# Fitting a nanobody to the helices of a Leptospira lipoprotein

How can a binder cover a greasy surface while satisfying the polar groups around it? This site on a TIGR04452 family lipoprotein from Leptospira poses that problem. Its helices expose leucines and aromatic rings, while nearby charges and backbone groups need new partners if they give up their water.

Target sequence: MKHKIKIILFTIFINYCSITGYEGEKGSEVKKSLSELLISLALADNNTESNLIIVNIFLNRIEDKTYYREDPVADCKKRISYLFLRILDSNFTFQINCNLKAKGYFN

The starting binder is a 117-residue nanobody (VHH): EVQLVESGGGLVQPGRSLTLSCAASGFTVSTYVMGWYRQAPGKQRELVAAIFAEVSYYADSVKGRFTISRDNAKNSIYLQMNSLRPEDTALYYCAARSPASREFEYWGQGTQVTVSS

In silico complex, binder last:
């Protein structure tokens, strides 16, 4: 009796998370995809060493086991991708302007 | 061997439209920063539009009138030029850059666009 009730509650909970879109991008995967973009951008800029330090600081703020909302992650990738198009502007400044949002009930 | 081949230039009246095409070989356009440059007589070459991943860039002088696009299946990029003005008259170049490189490494021969009555 108790075992069947726990199985039913687990099934309901799993379906609730899927229905609500509670799944996000895991921080380790977010870090990997952003690292590929940011390292390439830092290599293309004249101040590679200082830019790689900035990249490392930013990536280390991403928690590997935390899940992040997909829309802010996609927006961050677009902002970084746009810098590749602006790198030759005389006013270009290497900046990481991303507002990633952890996905969770207690935020 | 890397090649970029532009086409679609010509003589058009002000207010009309043209579509430029650039077919690439020797690399995959979806992994490069792709751009359109133009050079008018006596002027420096200027970036008109660029595309990388899911984002595009436009010079202020062409925003709202020009659209860059990419067709990965044809390994090509395009520049749709609407509401053409005499000041858009230039030799238009397709260019490609590795994401890790600061400068565009590969250039086409150019296609002439002339906007005149």
């Amino acid at each position: 009796m108790k075992h069947k009730i726990k199985i039913i509650l687990f099934t309901i909970f799993i379906n609730y998370c899927s229905i609500t879109g509670y799944e996000g991008e895991k921080g380790s995967e977010v870090k990997k995809s952003l690292s590929e973009l940011l390292i390439s951008l830092a290599l293309a800029d004249n101040n590679t060493e200082s830019n790689l330090i900035i990249v490392n600081i930013f990536l280390n703020r991403i928690e590997d086991k935390t899940y992040y909302r997909e829309d802010p992650v996609a927006d961050c990738k677009k902002r970084i991708s746009y810098l590749f198009l602006r790198i030759l502007d005389s006013n270009f400044t290497f900046q990481i302007n991303c507002n990633l949002k952890a996905k969770g009930y207690f935020n | 061997e890397v090649q970029l081949v532009e086409s679609g230039g010509g003589l058009v009246q002000p207010g009309r439209s043209l579509t430029l095409s650039c077919a690439a070989s020797g690399f995959t356009v979806s992994t490069y920063v792709m751009g359109w440059y133009r050079q008018a007589p006596g002027k420096q070459r200027e970036l008109v539009a660029a595309i990388f991943a899911e984002v595009s860039y436009y010079a202020d002088s062409v925003k709202g009138r020009f659209t860059i696009s990419r067709d990965n299946a044809k390994n090509s990029i395009y520049l749709q030029m609407n509401s053409l003005r005499p000041e858009d008259t230039a030799l238009y170049y397709c260019a490609a850059r590795s994401p890790a490189s600061r400068e565009f490494e590969y250039w086409g021969q150019g296609t002439q666009v002339t906007v005149s009555s």

Numbering is sequential along each chain and follows no antibody scheme. All complexes here are models, and all binding outcomes are predicted from them rather than measured.

At the start, the binder's CDR2 loop lays Phe52, Val55 and Tyr57 along the target's helical stretch from Lys78 to Arg86. Its CDR3 loop meets target Phe84 and Leu88 and reaches the segment from Leu43 to Asn46. Each variant is made from the best design so far and compared with it.

## The surface around target Phe84

Q: Binder Pro99, in CDR3, rests against target Phe84. What does Pro99→His do?

A: Predicted affinity is lower, and the variant has no reliable modeled position on the target. A plausible reason is that histidine's polar ring suits this hydrophobic spot less well than proline does.

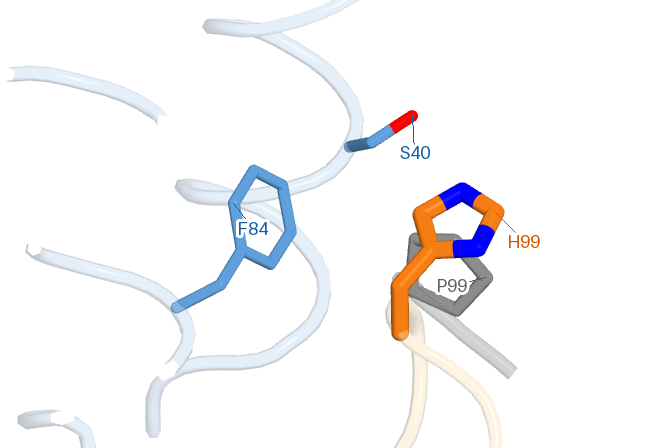
Pro99→His near target Ser40 and Phe84, with the old side chain in gray, the new one in orange and target residues in blue. Each close-up shows one of several predicted models, with close polar atoms joined by dashes; the text counts only contacts that most of the models share.

Q: In CDR2, Ala50 grazes target Leu85, while Phe52 lies against Ser81, Phe84 and Leu85. How does Ala50→Phe/Phe52→Gln fare?

A: The pair is computed to be strongly unfavorable, leaving the binding geometry uncertain. Glutamine may cover the hydrophobic patch poorly, or the new ring at position 50 may crowd its neighbors. This variant cannot separate the two effects.

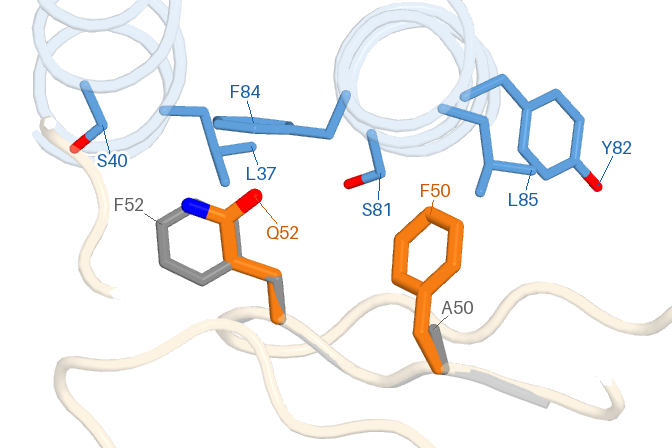
Ala50→Phe/Phe52→Gln near target Ser81, Phe84 and Leu85, with the old binder overlaid on the new pose.

Q: CDR3's Arg102 forms a salt bridge with target Asp45 and touches Asn46. What if it changes along with the binder ring beside target Phe84, in Phe52→Gln/Arg102→Val?

A: This is expected to hurt greatly, and no dependable complex emerges. An aromatic contact and a charge pair are removed together, so either loss could be responsible.

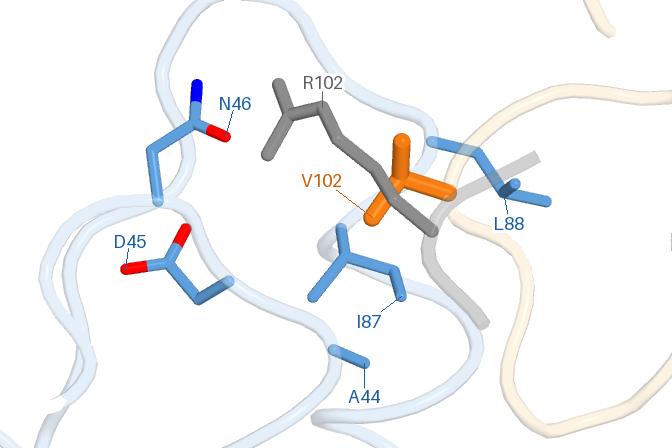
Arg102→Val beside target Ala44, Asp45 and Asn46.

Q: Val33 in CDR1 lightly brushes target Phe84 and Leu85, and Ala100 in CDR3 sits against target Leu43. What follows from Val33→Gly/Ala100→Asn?

A: Predicted affinity is much lower, and the new contacts cannot be assigned with confidence. Glycine might loosen CDR1, while asparagine might press a polar amide against a leucine side chain that offers no hydrogen bond.

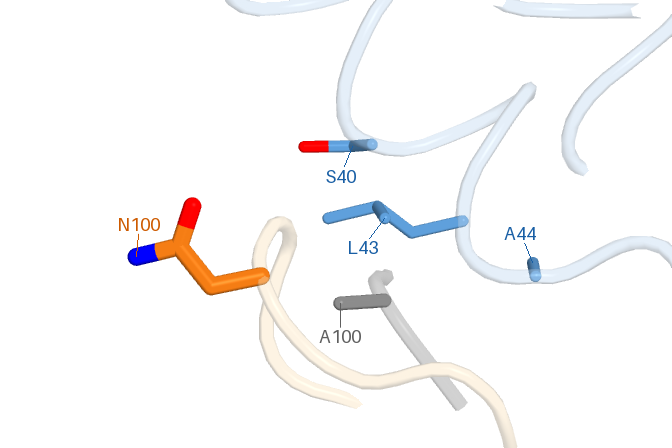
Ala100→Asn with target Ser40, Leu43 and Ala44.

Q: Return to binder Pro99 and its contact with target Phe84. What about Pro99→Leu?

A: The mutation is predicted to be neutral, so the starting design remains the best so far. Leucine lies against Phe84 as proline does. Taken with the histidine result, this suggests that nonpolar character matters more here than proline's rigid ring.

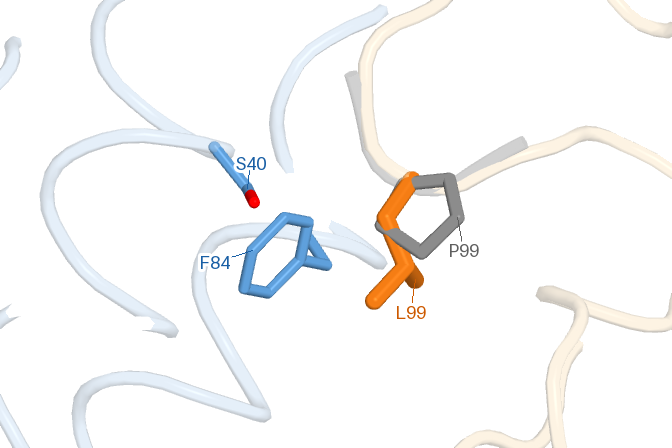
Pro99→Leu next to target Ser40 and Phe84.

## CDR3 and the target loop at Asp45

Q: Binder Arg102 pairs with target Asp45 and leans on Asn46. What happens with Arg102→Tyr alone?

A: It is computed to be unfavorable, with no trustworthy placement of the binder. Tyrosine is large and can form hydrogen bonds, so the missing ingredient is probably positive charge, flexibility or both.

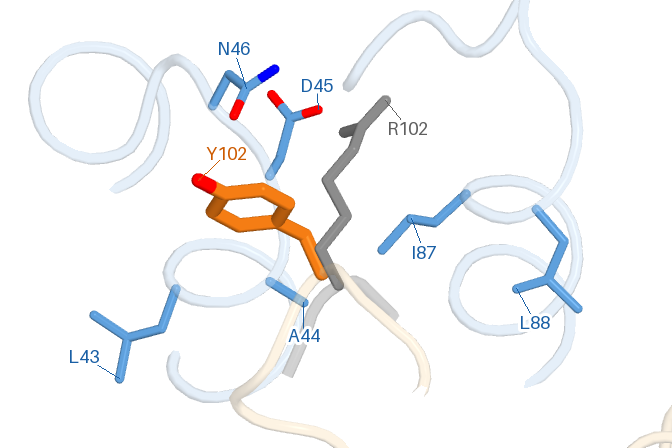
Arg102→Tyr among target Leu43, Ala44, Asp45 and Asn46.

Q: Also in CDR3, Ser101 only skims target Ala44, and Phe104 rests on target Leu88. What is the effect of Ser101→Trp/Phe104→Tyr?

A: The combination is predicted to be deleterious, and its arrangement on the target is unresolved. Tryptophan may need more room than the serine site offers, although the added hydroxyl near Leu88 could also carry a cost.

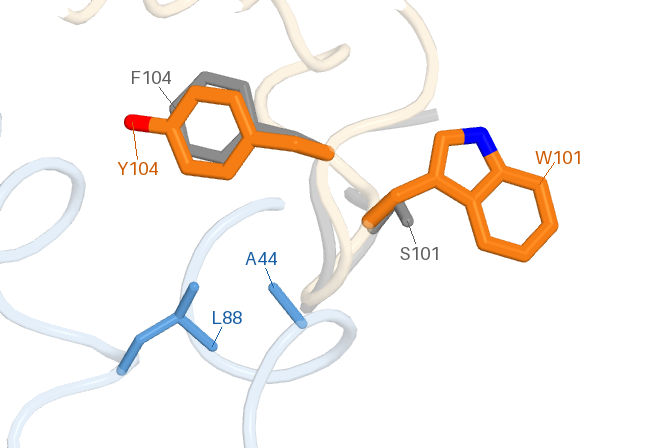
Ser101→Trp/Phe104→Tyr with target Ala44 and Leu88.

Q: Binder Pro99 still meets target Phe84, and binder Arg102 still engages Asp45 and Asn46. How does Pro99→Leu/Arg102→Lys compare?

A: Predicted affinity is higher, and both mutations are carried forward in the new best design so far. Leu99 keeps the Phe84 contact. In place of the salt bridge, Lys102 forms hydrogen bonds to the backbone of target Leu43 and Asp45 and to Thr48, while resting against Ala44. Binder Arg97 also moves its hydrogen bond from the backbone of target Phe84 to that of Ala44.

Since Pro99→Leu alone is predicted to be neutral, lysine is the likely source of the gain, perhaps with leucine's help. Its compact ammonium group may fit among the oxygens at the end of the helix better than arginine's broad, flat tip.

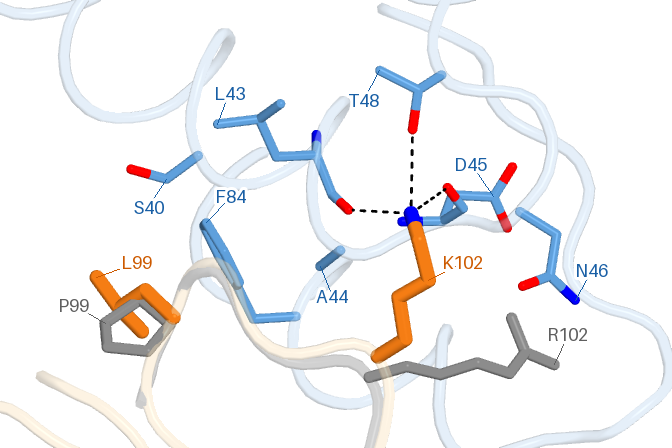
Pro99→Leu/Arg102→Lys with target Leu43, Ala44, Asp45, Thr48 and Phe84.

Q: In this design, binder Ser101 still makes only glancing contact with target Ala44. What does Ser101→Thr bring?

A: It is expected to hurt. Threonine engages Ala44 no more than serine does. Binder Phe52 gains target Leu37, Lys102 gains a salt bridge to Asp45, and Arg97's hydrogen bond returns from Ala44 to Phe84, but binder Leu47 and Arg97 both leave target Leu88. The branched side chain may shift the loop, though these mixed changes give no clear explanation.

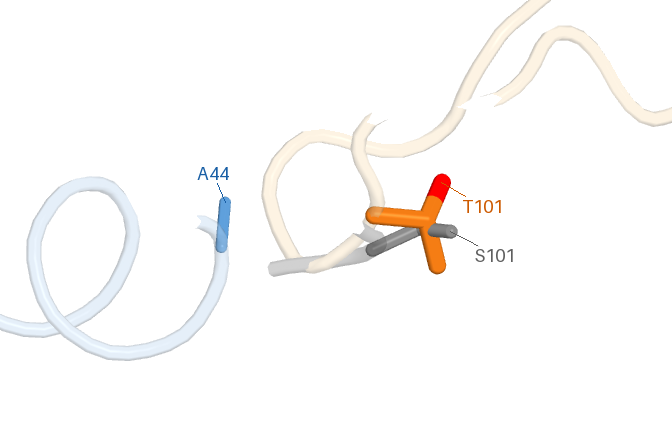
Ser101→Thr beside target Ala44.

Q: CDR2's Ile51 scarcely reaches target Leu85, whereas binder Lys102 bonds to target Leu43, Asp45 and Thr48. Where does Ile51→Val/Lys102→Ser lead?

A: Predicted affinity is far lower, and no convincing complex is found. Serine lacks lysine's reach and charge, making it the natural suspect, but a contribution from position 51 cannot be excluded.

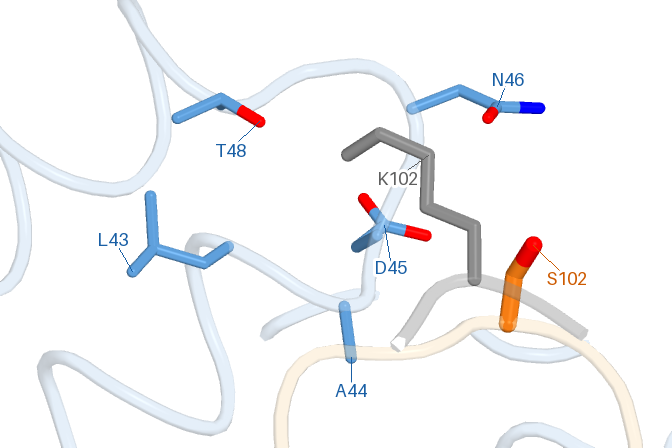
Lys102→Ser near target Leu43, Asp45 and Thr48.

## Side chains facing target Leu43 and Phe84

Q: Binder Phe52 covers target Ser81, Phe84 and Leu85. What comes of exchanging one aromatic residue for another, with Phe52→Trp?

A: The exchange is predicted to be strongly deleterious, and the binder can no longer be placed reliably. Tryptophan may be too large for this space. Both variants with glutamine here also fare badly, which is consistent with a need for phenylalanine's particular size and shape, though each carries a second mutation.

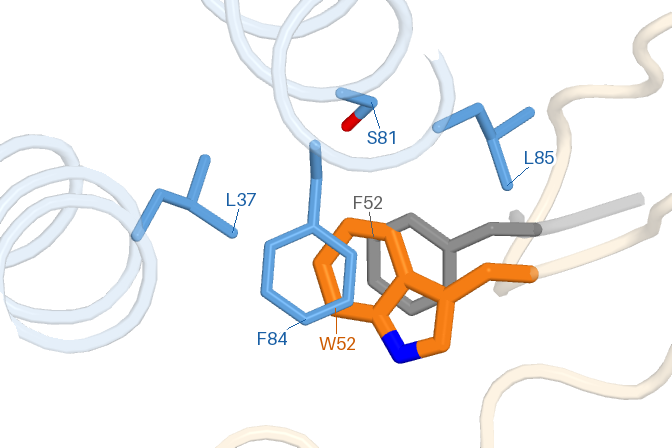
Phe52→Trp among target Leu37, Ser81, Phe84 and Leu85.

Q: Binder Lys102 lies against target Ala44 while bonding to Leu43, Asp45 and Thr48. How does Lys102→Val perform by itself?

A: It is computed to be highly unfavorable, with the bound geometry left in doubt. This time the loss belongs to position 102 alone. Valine's side chain cannot donate hydrogen bonds, and the variants at this position together suggest a need for a long, flexible, positively charged residue.

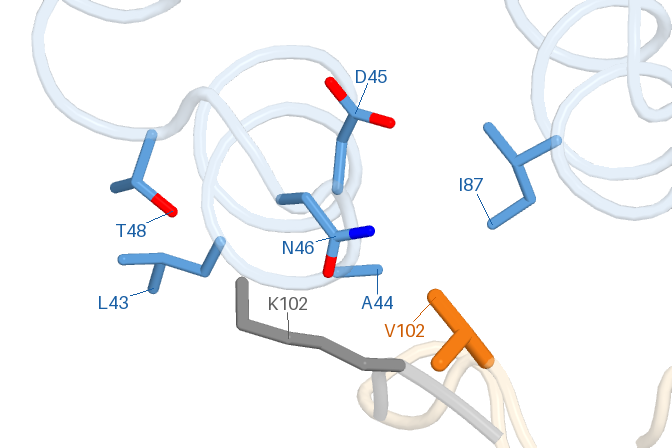
Lys102→Val with target Leu43, Ala44, Asp45 and Thr48.

Q: Binder Val33 sits at the fringe of target Phe84, Leu85 and Leu88, and binder Ala100 contacts Leu43. What does Val33→Thr/Ala100→Val change?

A: Predicted affinity is lower. Thr33 keeps the same faint contacts, and Val100 touches target Ser40 as well as Leu43, so the contacts alone do not explain the decline. A hydroxyl near the hydrophobic patch or strain from a branched residue in CDR3 might be responsible.

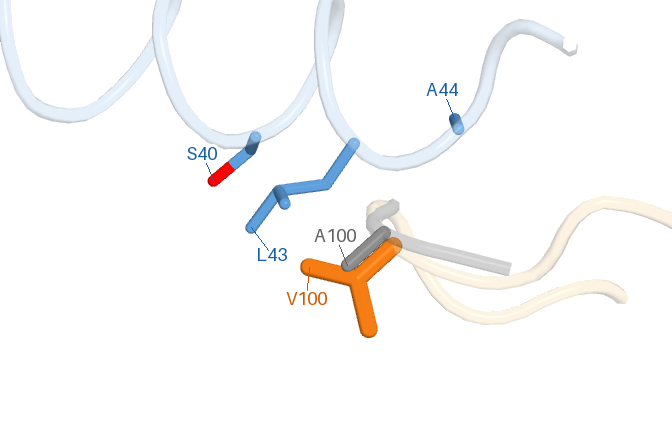
Ala100→Val next to target Ser40, Leu43 and Ala44.

## The target stretch from Ser81 to Asp89

Q: In the best design so far, CDR2's Tyr57 lies across target Tyr82, Leu85 and Arg86 and forms a hydrogen bond with Asp89. What is the result of Tyr57→Arg?

A: The mutation is predicted to be beneficial, and it joins Leu99 and Lys102 in the best design so far. Arg57 forms a salt bridge with target Asp89, rests against Leu85 and donates a hydrogen bond to that leucine's backbone. Nearby, binder Phe52 trades its Leu85 contact for Leu37.

The new positive charge sits close to target Arg86, a possible source of repulsion. The salt bridge and backbone bond appear to outweigh both that cost and the loss of tyrosine's broad packing.

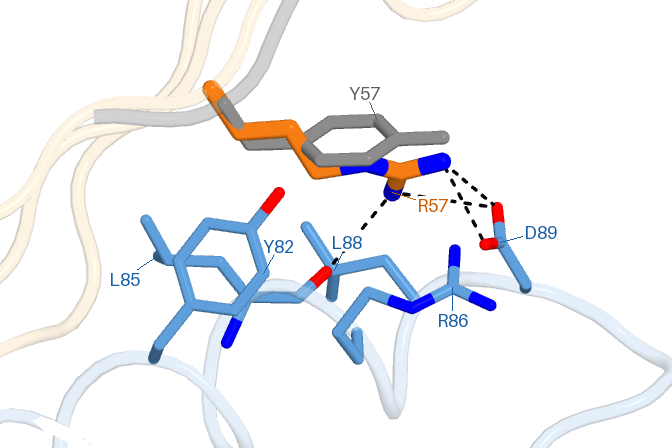
Tyr57→Arg with target Tyr82, Leu85, Arg86 and Asp89.

Q: CDR3's Arg97 spans two parts of the target, bonding to the backbone of Ala44 and touching Leu88. How does Arg97→Trp turn out?

A: It is expected to hurt severely, and the model offers no credible binding arrangement. Arginine combines a slender, flexible stem with a tip that donates hydrogen bonds. A rigid indole probably cannot fill both roles in the same space.

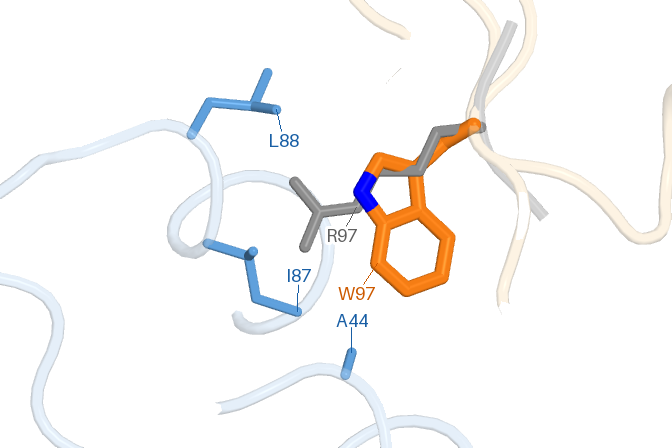
Arg97→Trp near target Ala44, Ile87 and Leu88.

Q: Ala53 in CDR2 makes marginal contact with target Ser81. What does Ala53→Glu do?

A: It is computed to be unfavorable. Glu53 settles against Ser81, binder Glu54 gains a salt bridge to target Lys78, and binder Lys102 bonds to Asn46. However, binder Leu47 and Arg97 lose target Leu88, and Arg97's backbone partner switches from Ala44 to Phe84. The new contacts may not repay the cost of drawing a carboxylate partly out of water.

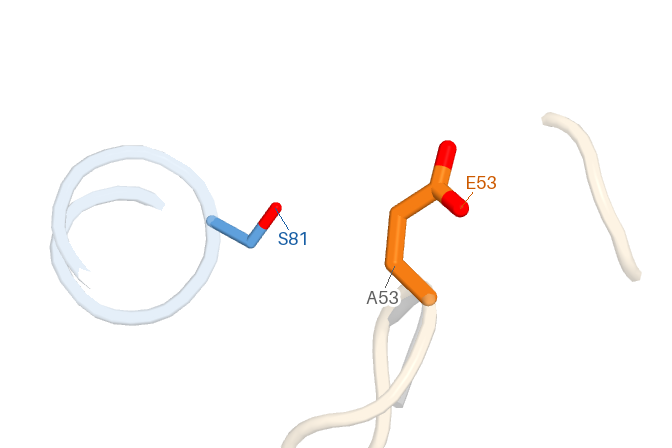
Ala53→Glu beside target Ser81.

Q: What about a shorter acid at the same light contact with target Ser81, through Ala53→Asp?

A: Predicted affinity is again lower. Asp53 forms a hydrogen bond with Ser81, and binder Arg57 gains packing against target Arg86. Meanwhile, binder Lys102 loses its bond to Thr48, Leu47 leaves Leu88, and Arg97 makes the same backbone switch. The two acids together suggest that this position tolerates negative charge or added size poorly.

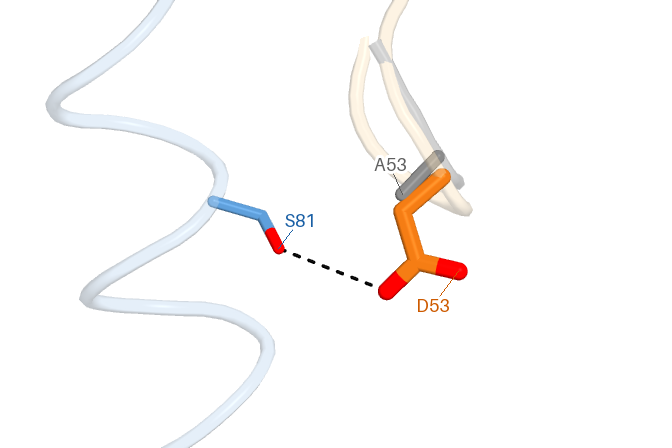
Ala53→Asp beside target Ser81.

Q: Binder Phe104, in CDR3, lies on target Leu88. What follows from Phe104→Trp?

A: Predicted affinity is essentially unchanged, so phenylalanine stays. Trp104 keeps the Leu88 contact, suggesting room for either ring, and binder Arg57 gains packing against target Arg86. Here too binder Leu47 leaves Leu88 and Arg97 switches from Ala44 to Phe84, so those shifts alone are unlikely to explain the earlier declines.

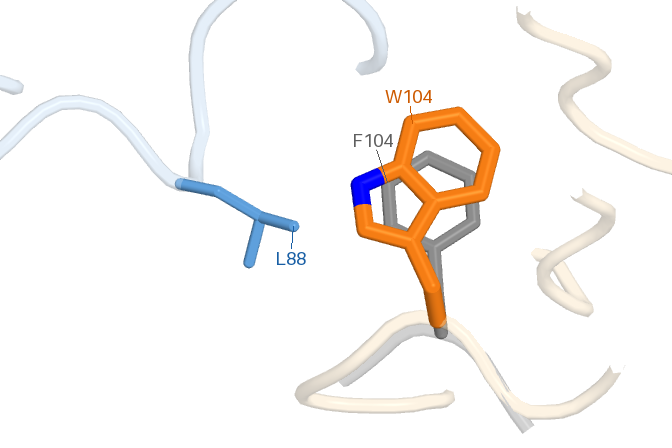
Phe104→Trp against target Leu88.

## The whole interface

The best design overall carries Tyr57→Arg/Pro99→Leu/Arg102→Lys. Its predicted affinity is much higher than that of the starting design, and its interface is modeled with confidence.

Final sequence: EVQLVESGGGLVQPGRSLTLSCAASGFTVSTYVMGWYRQAPGKQRELVAAIFAEVSRYADSVKGRFTISRDNAKNSIYLQMNSLRPEDTALYYCAARSLASKEFEYWGQGTQVTVSS

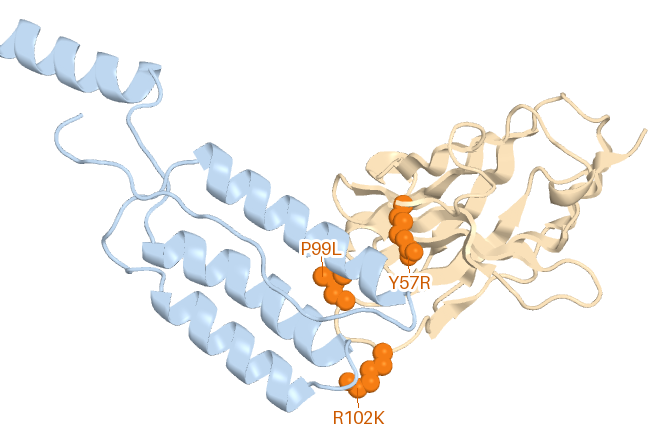
The final complex, with the target in pale blue, the binder in pale orange and the side chains that differ from the start as orange spheres.

The predictions favor a closely fitted nonpolar center. Binder Phe52 covers target Leu37, Ser81 and Phe84, and phenylalanine is the best of the residues tried there. Binder Val33 and Leu99 also meet Phe84, with proline serving about as well at position 99 in the starting design. Target Leu88 lies against framework Leu47 and an aromatic residue at binder position 104, either phenylalanine or tryptophan. Binder Glu54 and Val55 add contacts around target Lys78, but their preferences are untested.

Around that center, the predictions favor long, positively charged binder side chains that reach target backbone oxygens: Lys102 at Leu43 and Asp45, Arg97 at Ala44, and Arg57 at Leu85, where it also pairs with Asp89.

In the binder, they disfavor tryptophan at 52 or 97, histidine at 99, acids at 53, threonine at 101 and the uncharged residues tried at 102. Keeping Val33 and a small Ala100 also looks prudent, though that evidence comes only from paired mutations. On this surface, extra bulk or an extra contact is a poor guide to predicted affinity unless the side chain also suits the space and the polar groups around it.